The surface we are looking at belongs to archease, a protein from Dadabacteria bacterium. The binder covers one face of a helix, where acidic and polar side chains lie alongside a hydrophobic patch, and reaches onto the neighbouring strands and loops.

Here is the target: MDYEILDHTADACVRVYGKSFEELLRNAACAMMELITDRDKVEPSEVVEIEASGENREELLVHWLQEILFAHQVKKMVFKDFEVKLRDETQIKGKAFGEGIDSEKHELSADIKAVTYHNLKVESVNDRLKVEIVFDI

And here is the starting design, a 63-residue minibinder: SREQEIAYRRLQRLFRYLQILYNLIMEHLRKGEINEELFNYIEVYERYERRYDRVLERYFRNQ

A model of the two together, with the target as the first chain:
């Protein structure tokens, strides 16, 4: 299980898993995009390069997601999948694979305004990483 | 304080996004391109400006 969407009434929340921090970052991006639209209806036909940096894992995770969110908002794109390459656990050189939003194909279910730091902690559980992320909608 | 330092770094990052959006808006205006793409940049700019203002207000509250 890569992620699960948590049932909350005021904010959107996901729980994300990964065998490595790179996998956690990829799965977090997928989870955020699943809140926005049905990823099964997104074609990974175009690529956007996404770079982020941070002083620790939690900051880097937030910056990574925020860069993707910004690209979604500015380029009017939705993404199916992501590629993450870490450097020194402080820098991400990544790619987002998706397409332009098509109102007849894509239903936008959430309008995420921000990625929050609310109770944000990357934890090791049963030989994998886990994080819960709260989004401001 | 640590909370003030976190807020300051968030303001710097939000300001960077606002600068990017401002430049995109100005490029469209300079070309005379008044279209849906321009209106989108303005809407996104307003969202980030409101977020900037909220973080700024928190920063002063914690002084």

The binder's first helix runs from the target's Tyr117 and Glu59 past His63 and Glu67 to Phe70. Its second helix meets the target around Gln73, Val74, Asp111 and Lys113. All structures here are modelled, and the effects on binding are estimates that no experiment has checked. Each variant is built on the running best and compared with it.

## Variant 1: positions 10 and 24

We begin by changing the binder's arginine 10 to lysine and leucine 24 to glycine. The arginine rests against the target's Tyr117, while the leucine only grazes Val74. Predicted binding is essentially unchanged, and we keep the starting design. Neither new residue holds a steady contact, and the binder's Arg51 leaves the target's Ala114, which suggests that these contacts contribute little overall.

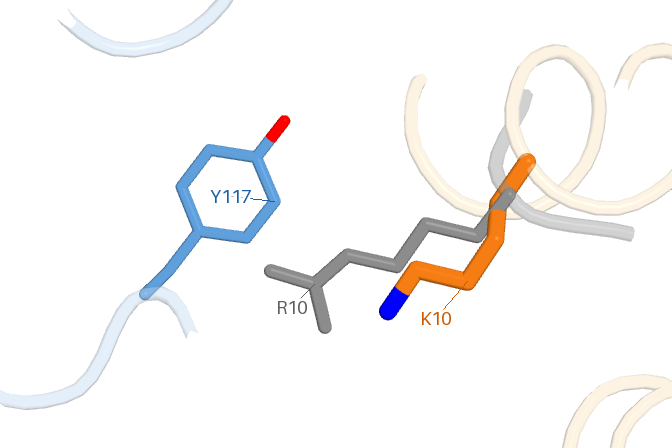
Arginine 10 to lysine near the target's Tyr117, with the old side chain gray, the new one orange and the target residue blue. Throughout, dashed lines are the polar contacts of just the one model drawn; the text counts only contacts that most of the models share.

## Variant 2: positions 10 and 21

Next come arginine 10 to phenylalanine and leucine 21 to alanine, replacing residues that touch the target's Tyr117 and Phe70, respectively. This variant ranks lower and is dropped. The new ring still meets Tyr117, but the alanine loses Phe70, although the binder's Val44 now reaches it. Poorer hydrophobic cover of Phe70 is a plausible cause, but either change could be responsible.

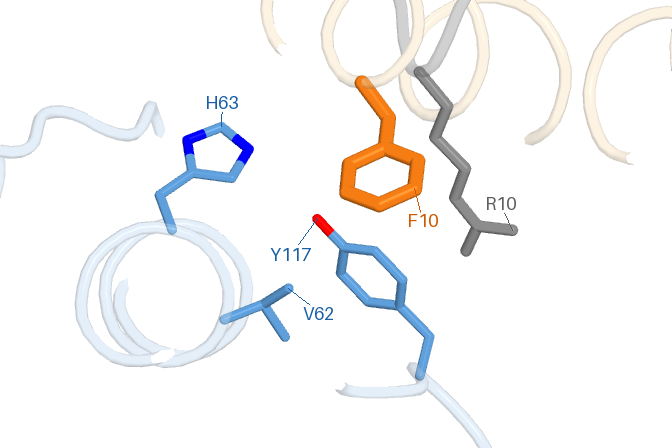
Arginine 10 to phenylalanine, with the target's Val62, His63 and Tyr117.

## Variant 3: position 10

Now we take a single change beside the target's Tyr117, arginine 10 to methionine. It is expected to enhance affinity, and the variant becomes the running best. Methionine lies against Tyr117 just as arginine did, so the contacts alone do not explain the gain. Perhaps a flexible side chain sits more comfortably here when it carries no charge.

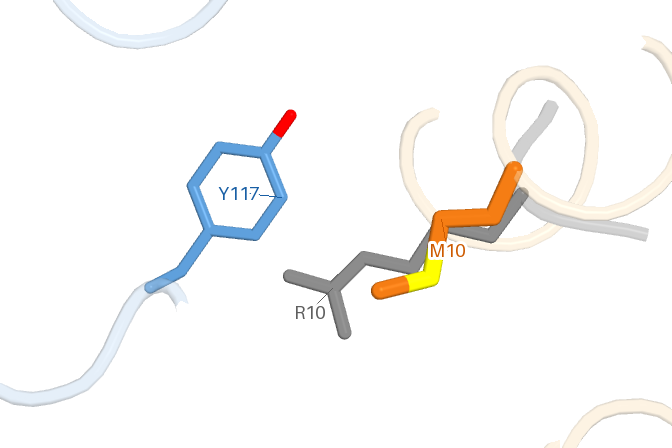
Arginine 10 to methionine, beside the target's Tyr117.

## Variant 4: positions 21 and 44

Here we change leucine 21 to isoleucine and valine 44 to alanine, where the binder meets the target's Phe70 and Gln73. The predicted loss is large, so neither is kept. Isoleucine touches the target's Phe70 and Val74, but alanine scarcely reaches the surface. The binder's Asn40 loses its hydrogen bond to the Gln73 backbone, and its Arg54 comes close to the target's Lys113, another positive charge. Altered branching and reduced bulk may together disturb how the helices sit.

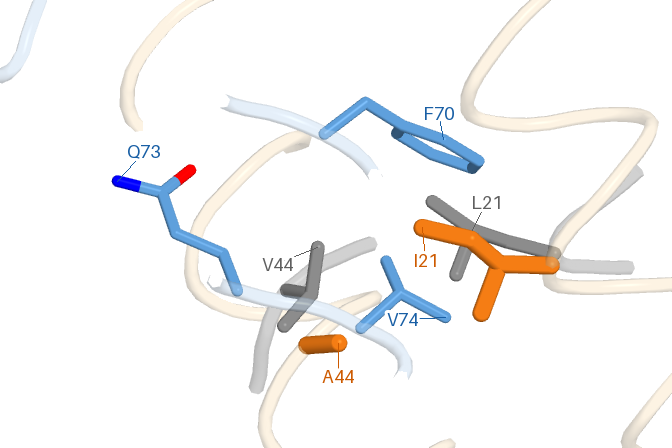
Leucine 21 to isoleucine and valine 44 to alanine, with the target's Phe70, Gln73 and Val74.

## Variant 5: positions 13 and 17

In the first helix, we change arginine 13 to tyrosine and tyrosine 17 to asparagine. The arginine hydrogen-bonds to the target's His63. The original tyrosine lies across the target's Gln66, Glu67 and Phe70, and hydrogen-bonds to Glu67. The result is a far poorer predicted binder, and we set it aside. The binder's new Tyr13 reaches Gln66 and Glu67, while its Asn17 retains only Phe70. A short amide probably cannot replace a broad ring, though losing the His63 bond may also matter.

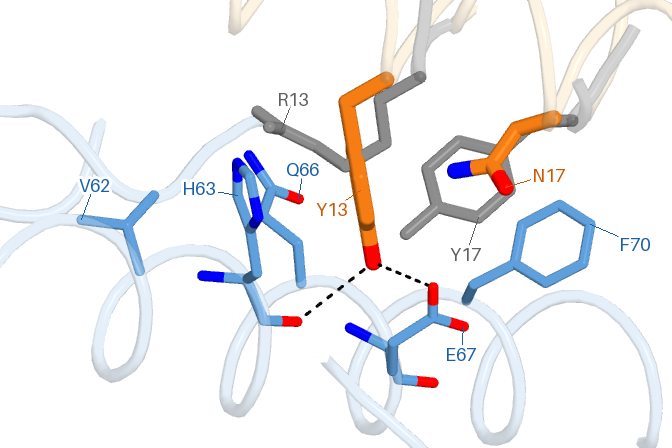
Arginine 13 to tyrosine and tyrosine 17 to asparagine, with the target's His63, Gln66, Glu67 and Phe70.

## Variant 6: position 41

Changing tyrosine 41 to phenylalanine removes a hydroxyl from a binder ring that leans on the target's Val74. The variant ranks about level, and the running best stands. Phenylalanine makes the same contact, so the hydroxyl appears dispensable.

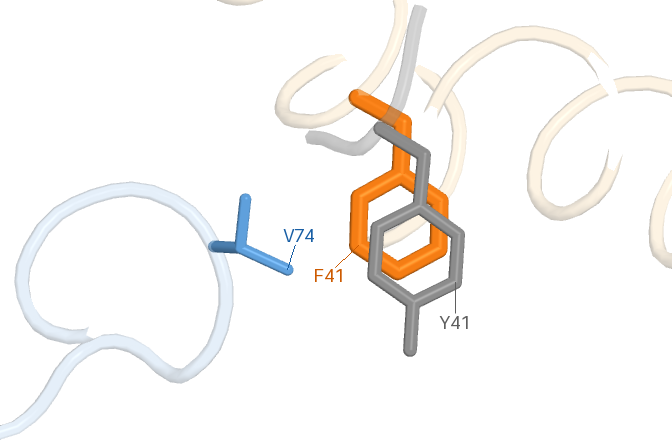
Tyrosine 41 to phenylalanine, beside the target's Val74.

## Variant 7: positions 16 and 17

This variant combines arginine 16 to asparagine with tyrosine 17 to isoleucine. The arginine forms a salt bridge with the target's Glu67, which the tyrosine also engages while covering Gln66 and Phe70. Predicted binding is sharply reduced, and both changes are discarded. The binder cannot be placed reliably on the target, so we have no new contacts to inspect. Removing both partners of Glu67 may deprive it of an anchor.

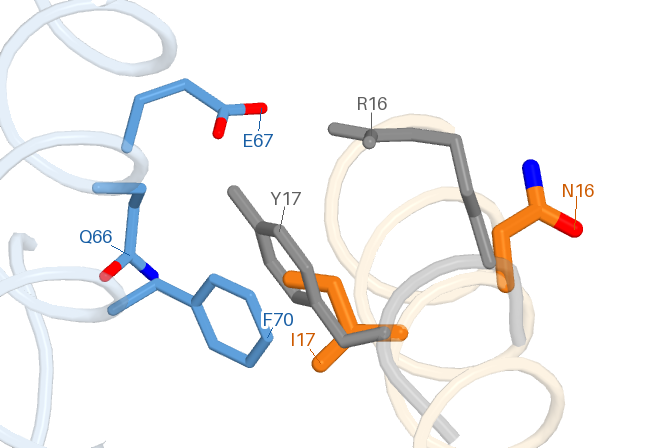
Arginine 16 to asparagine and tyrosine 17 to isoleucine, with the target's Gln66, Glu67 and Phe70.

## Variant 8: positions 13 and 51

Consider arginine 13 to serine together with arginine 51 to glutamine. The first arginine hydrogen-bonds to the target's His63, and the second bonds to its Gln66 and touches Ala114. This pair ranks higher, and we carry both forward.

The new contacts are faint: serine brushes the target's His63 and Gln66, and glutamine its Lys113 and Asp136. The binder's Tyr17 also gains a hydrogen bond to the target's Glu67 backbone. Removing positive charge near Lys113, or giving Tyr17 room to settle, may outweigh the lost bonds, but we cannot credit either change alone.

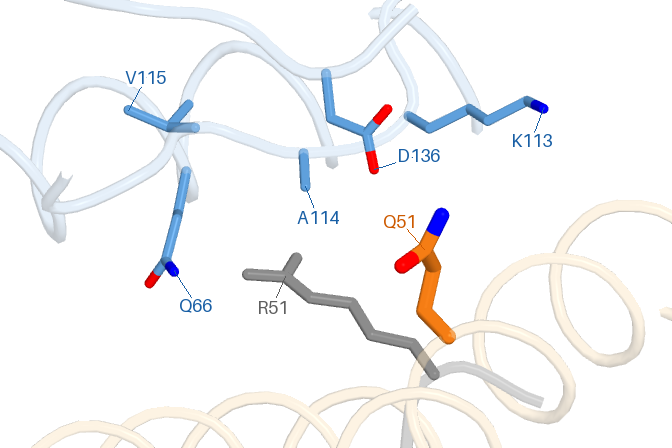
Arginine 51 to glutamine, with the target's Gln66, Lys113, Ala114 and Asp136.

## Variant 9: position 62

At the binder's tail, we change asparagine 62 to glycine, replacing a loop residue with no lasting target contact. There is no appreciable predicted gain or loss, so asparagine stays. Glycine makes no steady contact either, as we might expect away from the interface.

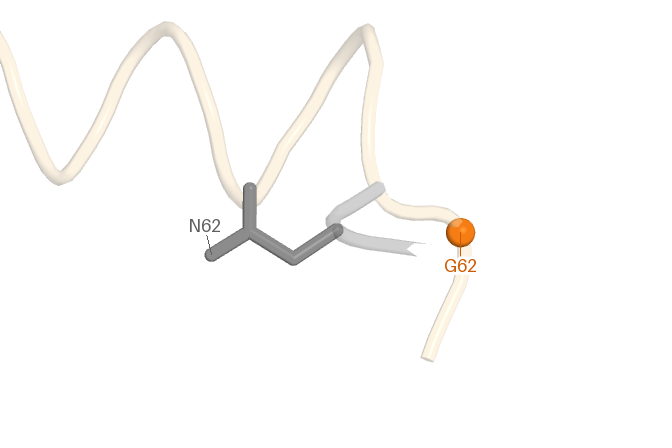
Asparagine 62 to glycine, with the old binder overlaid on the new pose and no target residue near enough to draw.

## Variant 10: positions 47 and 51

In the second helix, we change arginine 47 to tyrosine and glutamine 51 to alanine. The arginine makes a salt bridge with the target's Asp111, and the glutamine skims Lys113 and Asp136. The variant ranks far lower and goes no further. Tyrosine settles against the target's Lys113 and Ala114, alanine holds no contact, and the binder shifts. Its Tyr17 loses contact with the target's Gln66 and the bond to the Glu67 backbone. That displacement, felt even on the other helix, may account for the loss.

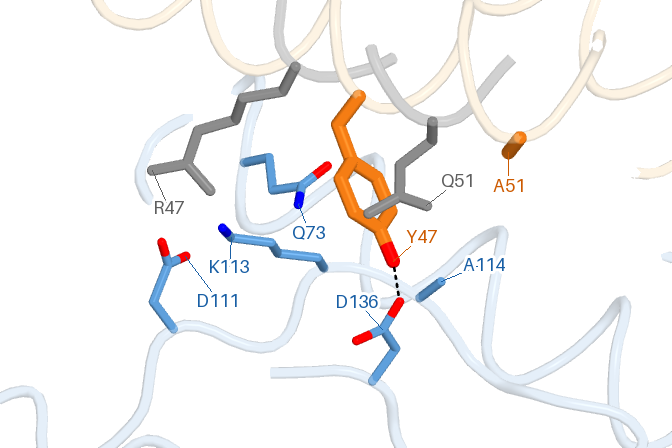
Arginine 47 to tyrosine and glutamine 51 to alanine, with the target's Asp111, Lys113, Ala114 and Asp136.

## Variant 11: positions 40 and 41

Now asparagine 40 to histidine accompanies tyrosine 41 to phenylalanine. The asparagine hydrogen-bonds to the target's backbone at Gln73 and Val74 and touches Lys76, while the tyrosine meets Val74. Expected affinity stays about the same, and neither change is adopted. Both replacements reproduce the old contacts, presumably because histidine can also donate hydrogen bonds and phenylalanine preserves the ring.

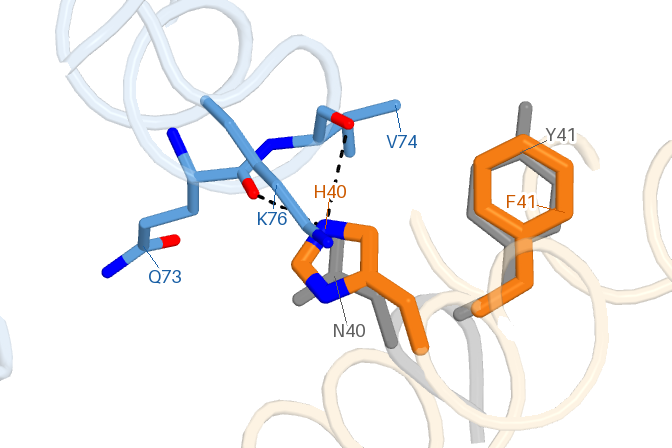
Asparagine 40 to histidine and tyrosine 41 to phenylalanine, with the target's Gln73, Val74 and Lys76.

## Variant 12: position 10

We return to a residue lying against the target's Tyr117 and change methionine 10 to glutamine. Predicted binding holds steady, and methionine remains. Glutamine keeps the Tyr117 contact, though the binder's Tyr17 loses its bond to the target's Glu67 backbone. Since a polar amide serves about as well, the position seems to suit a flexible, neutral side chain without requiring a hydrophobic one.

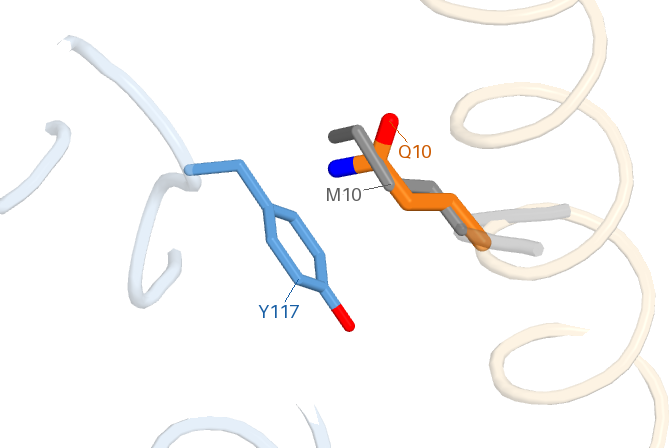
Methionine 10 to glutamine, beside the target's Tyr117.

## Variant 13: positions 13 and 44

Here the changes are serine 13 to methionine and valine 44 to leucine. The serine only just reaches the target's His63 and Gln66, and the valine sits against Gln73. Together they bring a predicted gain, giving us a new running best.

Methionine now rests on both His63 and Gln66, and leucine maintains the Gln73 contact. The binder's Tyr17 gains a bond to the Gln66 backbone, while its Asn40 loses its bonds to the target backbone and its Tyr41 leaves the target's Val74. Fuller packing at the centre probably outweighs those losses at the edge, although the two changes are not tested separately.

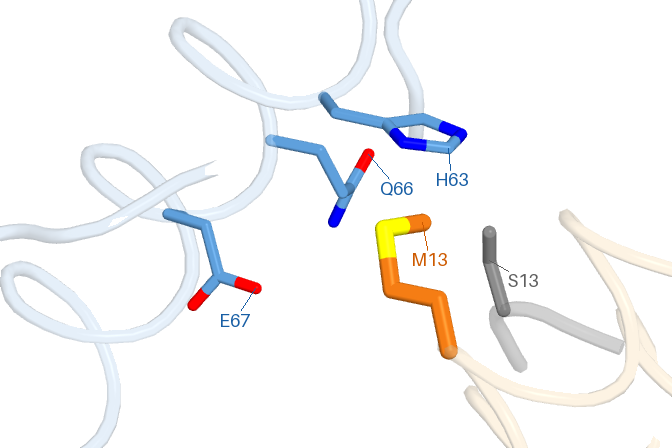
Serine 13 to methionine, with the target's His63, Gln66 and Glu67.

## Variant 14: position 6

Changing isoleucine 6 to arginine replaces another binder residue touching the target's Tyr117. The ranking hardly moves, so we keep isoleucine. Arginine meets the same ring while the binder's Met10 loses it, suggesting that this edge tolerates more than one arrangement.

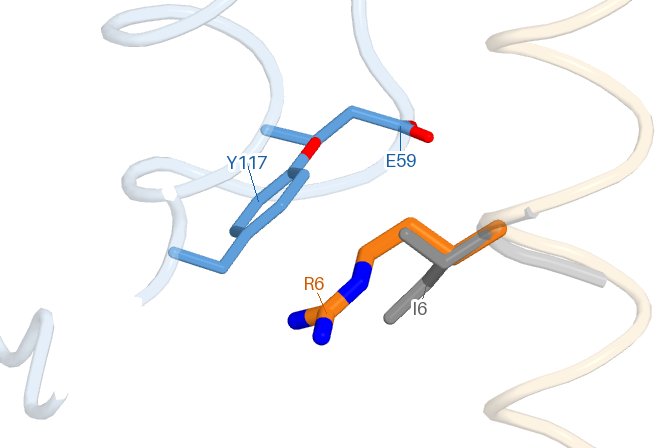
Isoleucine 6 to arginine, with the target's Glu59 and Tyr117.

## Variant 15: positions 6 and 62

We now pair isoleucine 6 to arginine, at the target's Tyr117, with asparagine 62 to glycine, away from the interface. Predicted binding is effectively unchanged, and the running best stays. Again arginine touches Tyr117, the binder's Met10 loses that contact, and glycine remains free. The combination appears to add nothing to the separate changes.

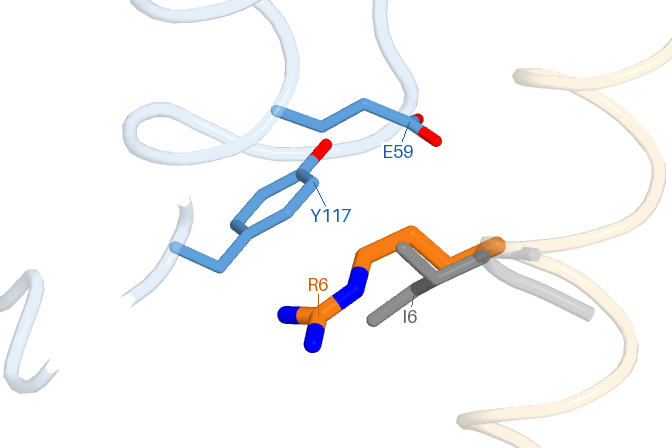
Isoleucine 6 to arginine in the paired variant, with the target's Glu59 and Tyr117.

## Variant 16: position 47

Next is arginine 47 to methionine. The arginine pairs with the target's Asp111 and lies along Lys113. This is a comparable predicted binder, and arginine is retained. Methionine keeps the Lys113 contact without the salt bridge, so that bridge seems to offer little net benefit. Its loss alone is therefore unlikely to explain variant 10.

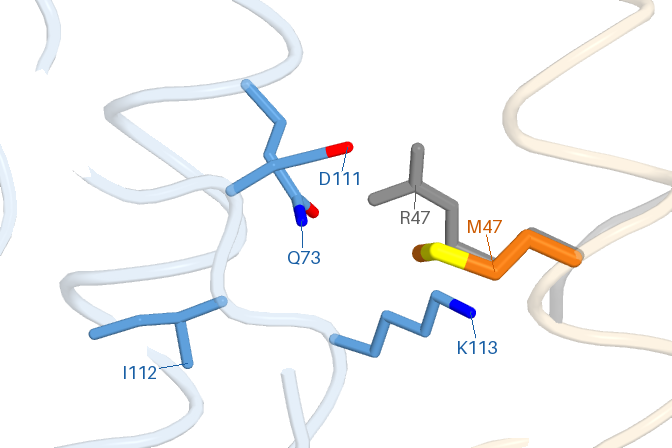
Arginine 47 to methionine, with the target's Gln73, Asp111, Ile112 and Lys113.

## Variant 17: positions 9 and 17

Here we change arginine 9 to aspartate and tyrosine 17 to arginine. The original arginine forms a salt bridge with the target's Glu59, and the tyrosine spans its Gln66, Glu67 and Phe70. The pair is expected to reduce affinity greatly, and is not kept. Aspartate hydrogen-bonds to the target's His63 and Tyr117, but puts a negative charge beside Glu59. The binder's Arg17 holds Gln66 and Phe70 yet loses Glu67. Charge repulsion and the missing ring could both contribute.

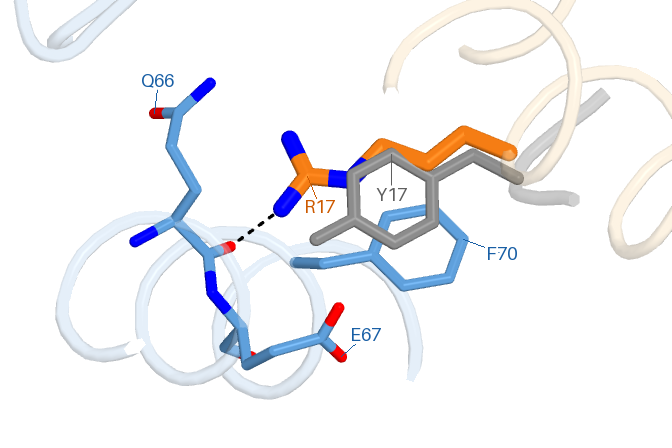
Tyrosine 17 to arginine, with the target's Gln66, Glu67 and Phe70.

## What this target wants

The best design overall is variant 13, which ranks far higher than the start and has a confidently predicted interface. Its net changes are arginine 10 to methionine, arginine 13 to methionine, valine 44 to leucine and arginine 51 to glutamine.

Here is its sequence: SREQEIAYRMLQMLFRYLQILYNLIMEHLRKGEINEELFNYIELYERYERQYDRVLERYFRNQ

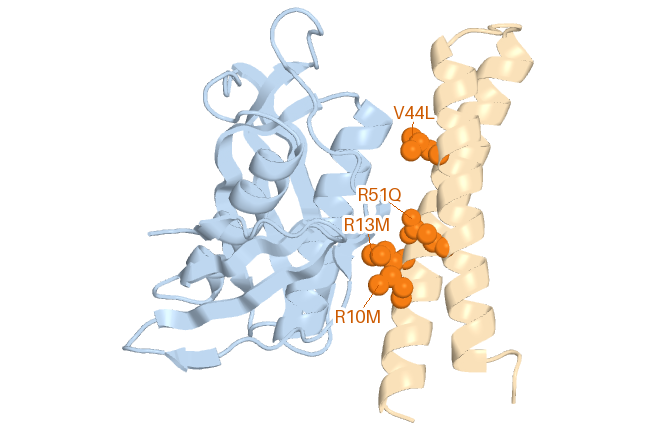
The whole final complex, with the target pale blue, the binder pale orange and side chains that differ from the start as orange spheres.

The predictions favor a binder centred on Tyr17, whose ring and hydroxyl engage the target's Gln66, Glu67 and Phe70. The binder's Ile20, Leu21 and Tyr48 add hydrophobic cover for Phe70, and its Arg9 and Arg16 supply positive partners for the target's Glu59 and Glu67. Every variant replacing Tyr17 or Leu21 ranks lower, though each also carries a second change.

Around that centre, the predictions favor flexible, neutral binder side chains: methionine or glutamine at position 10 against the target's Tyr117, methionine at 13 over its His63 and Gln66, leucine at 44 against its Gln73, and glutamine at 51 bonding to its Lys113 backbone. Binder position 47 accepts arginine or methionine, and positions 6, 24, 40, 41 and 62 tolerate the changes tried.

On the evidence of paired changes, the predictions argue against an acid facing the target's Glu59, against trimming binder positions 21 or 44 to alanine, and against combining a bulky ring at 47 with alanine at 51.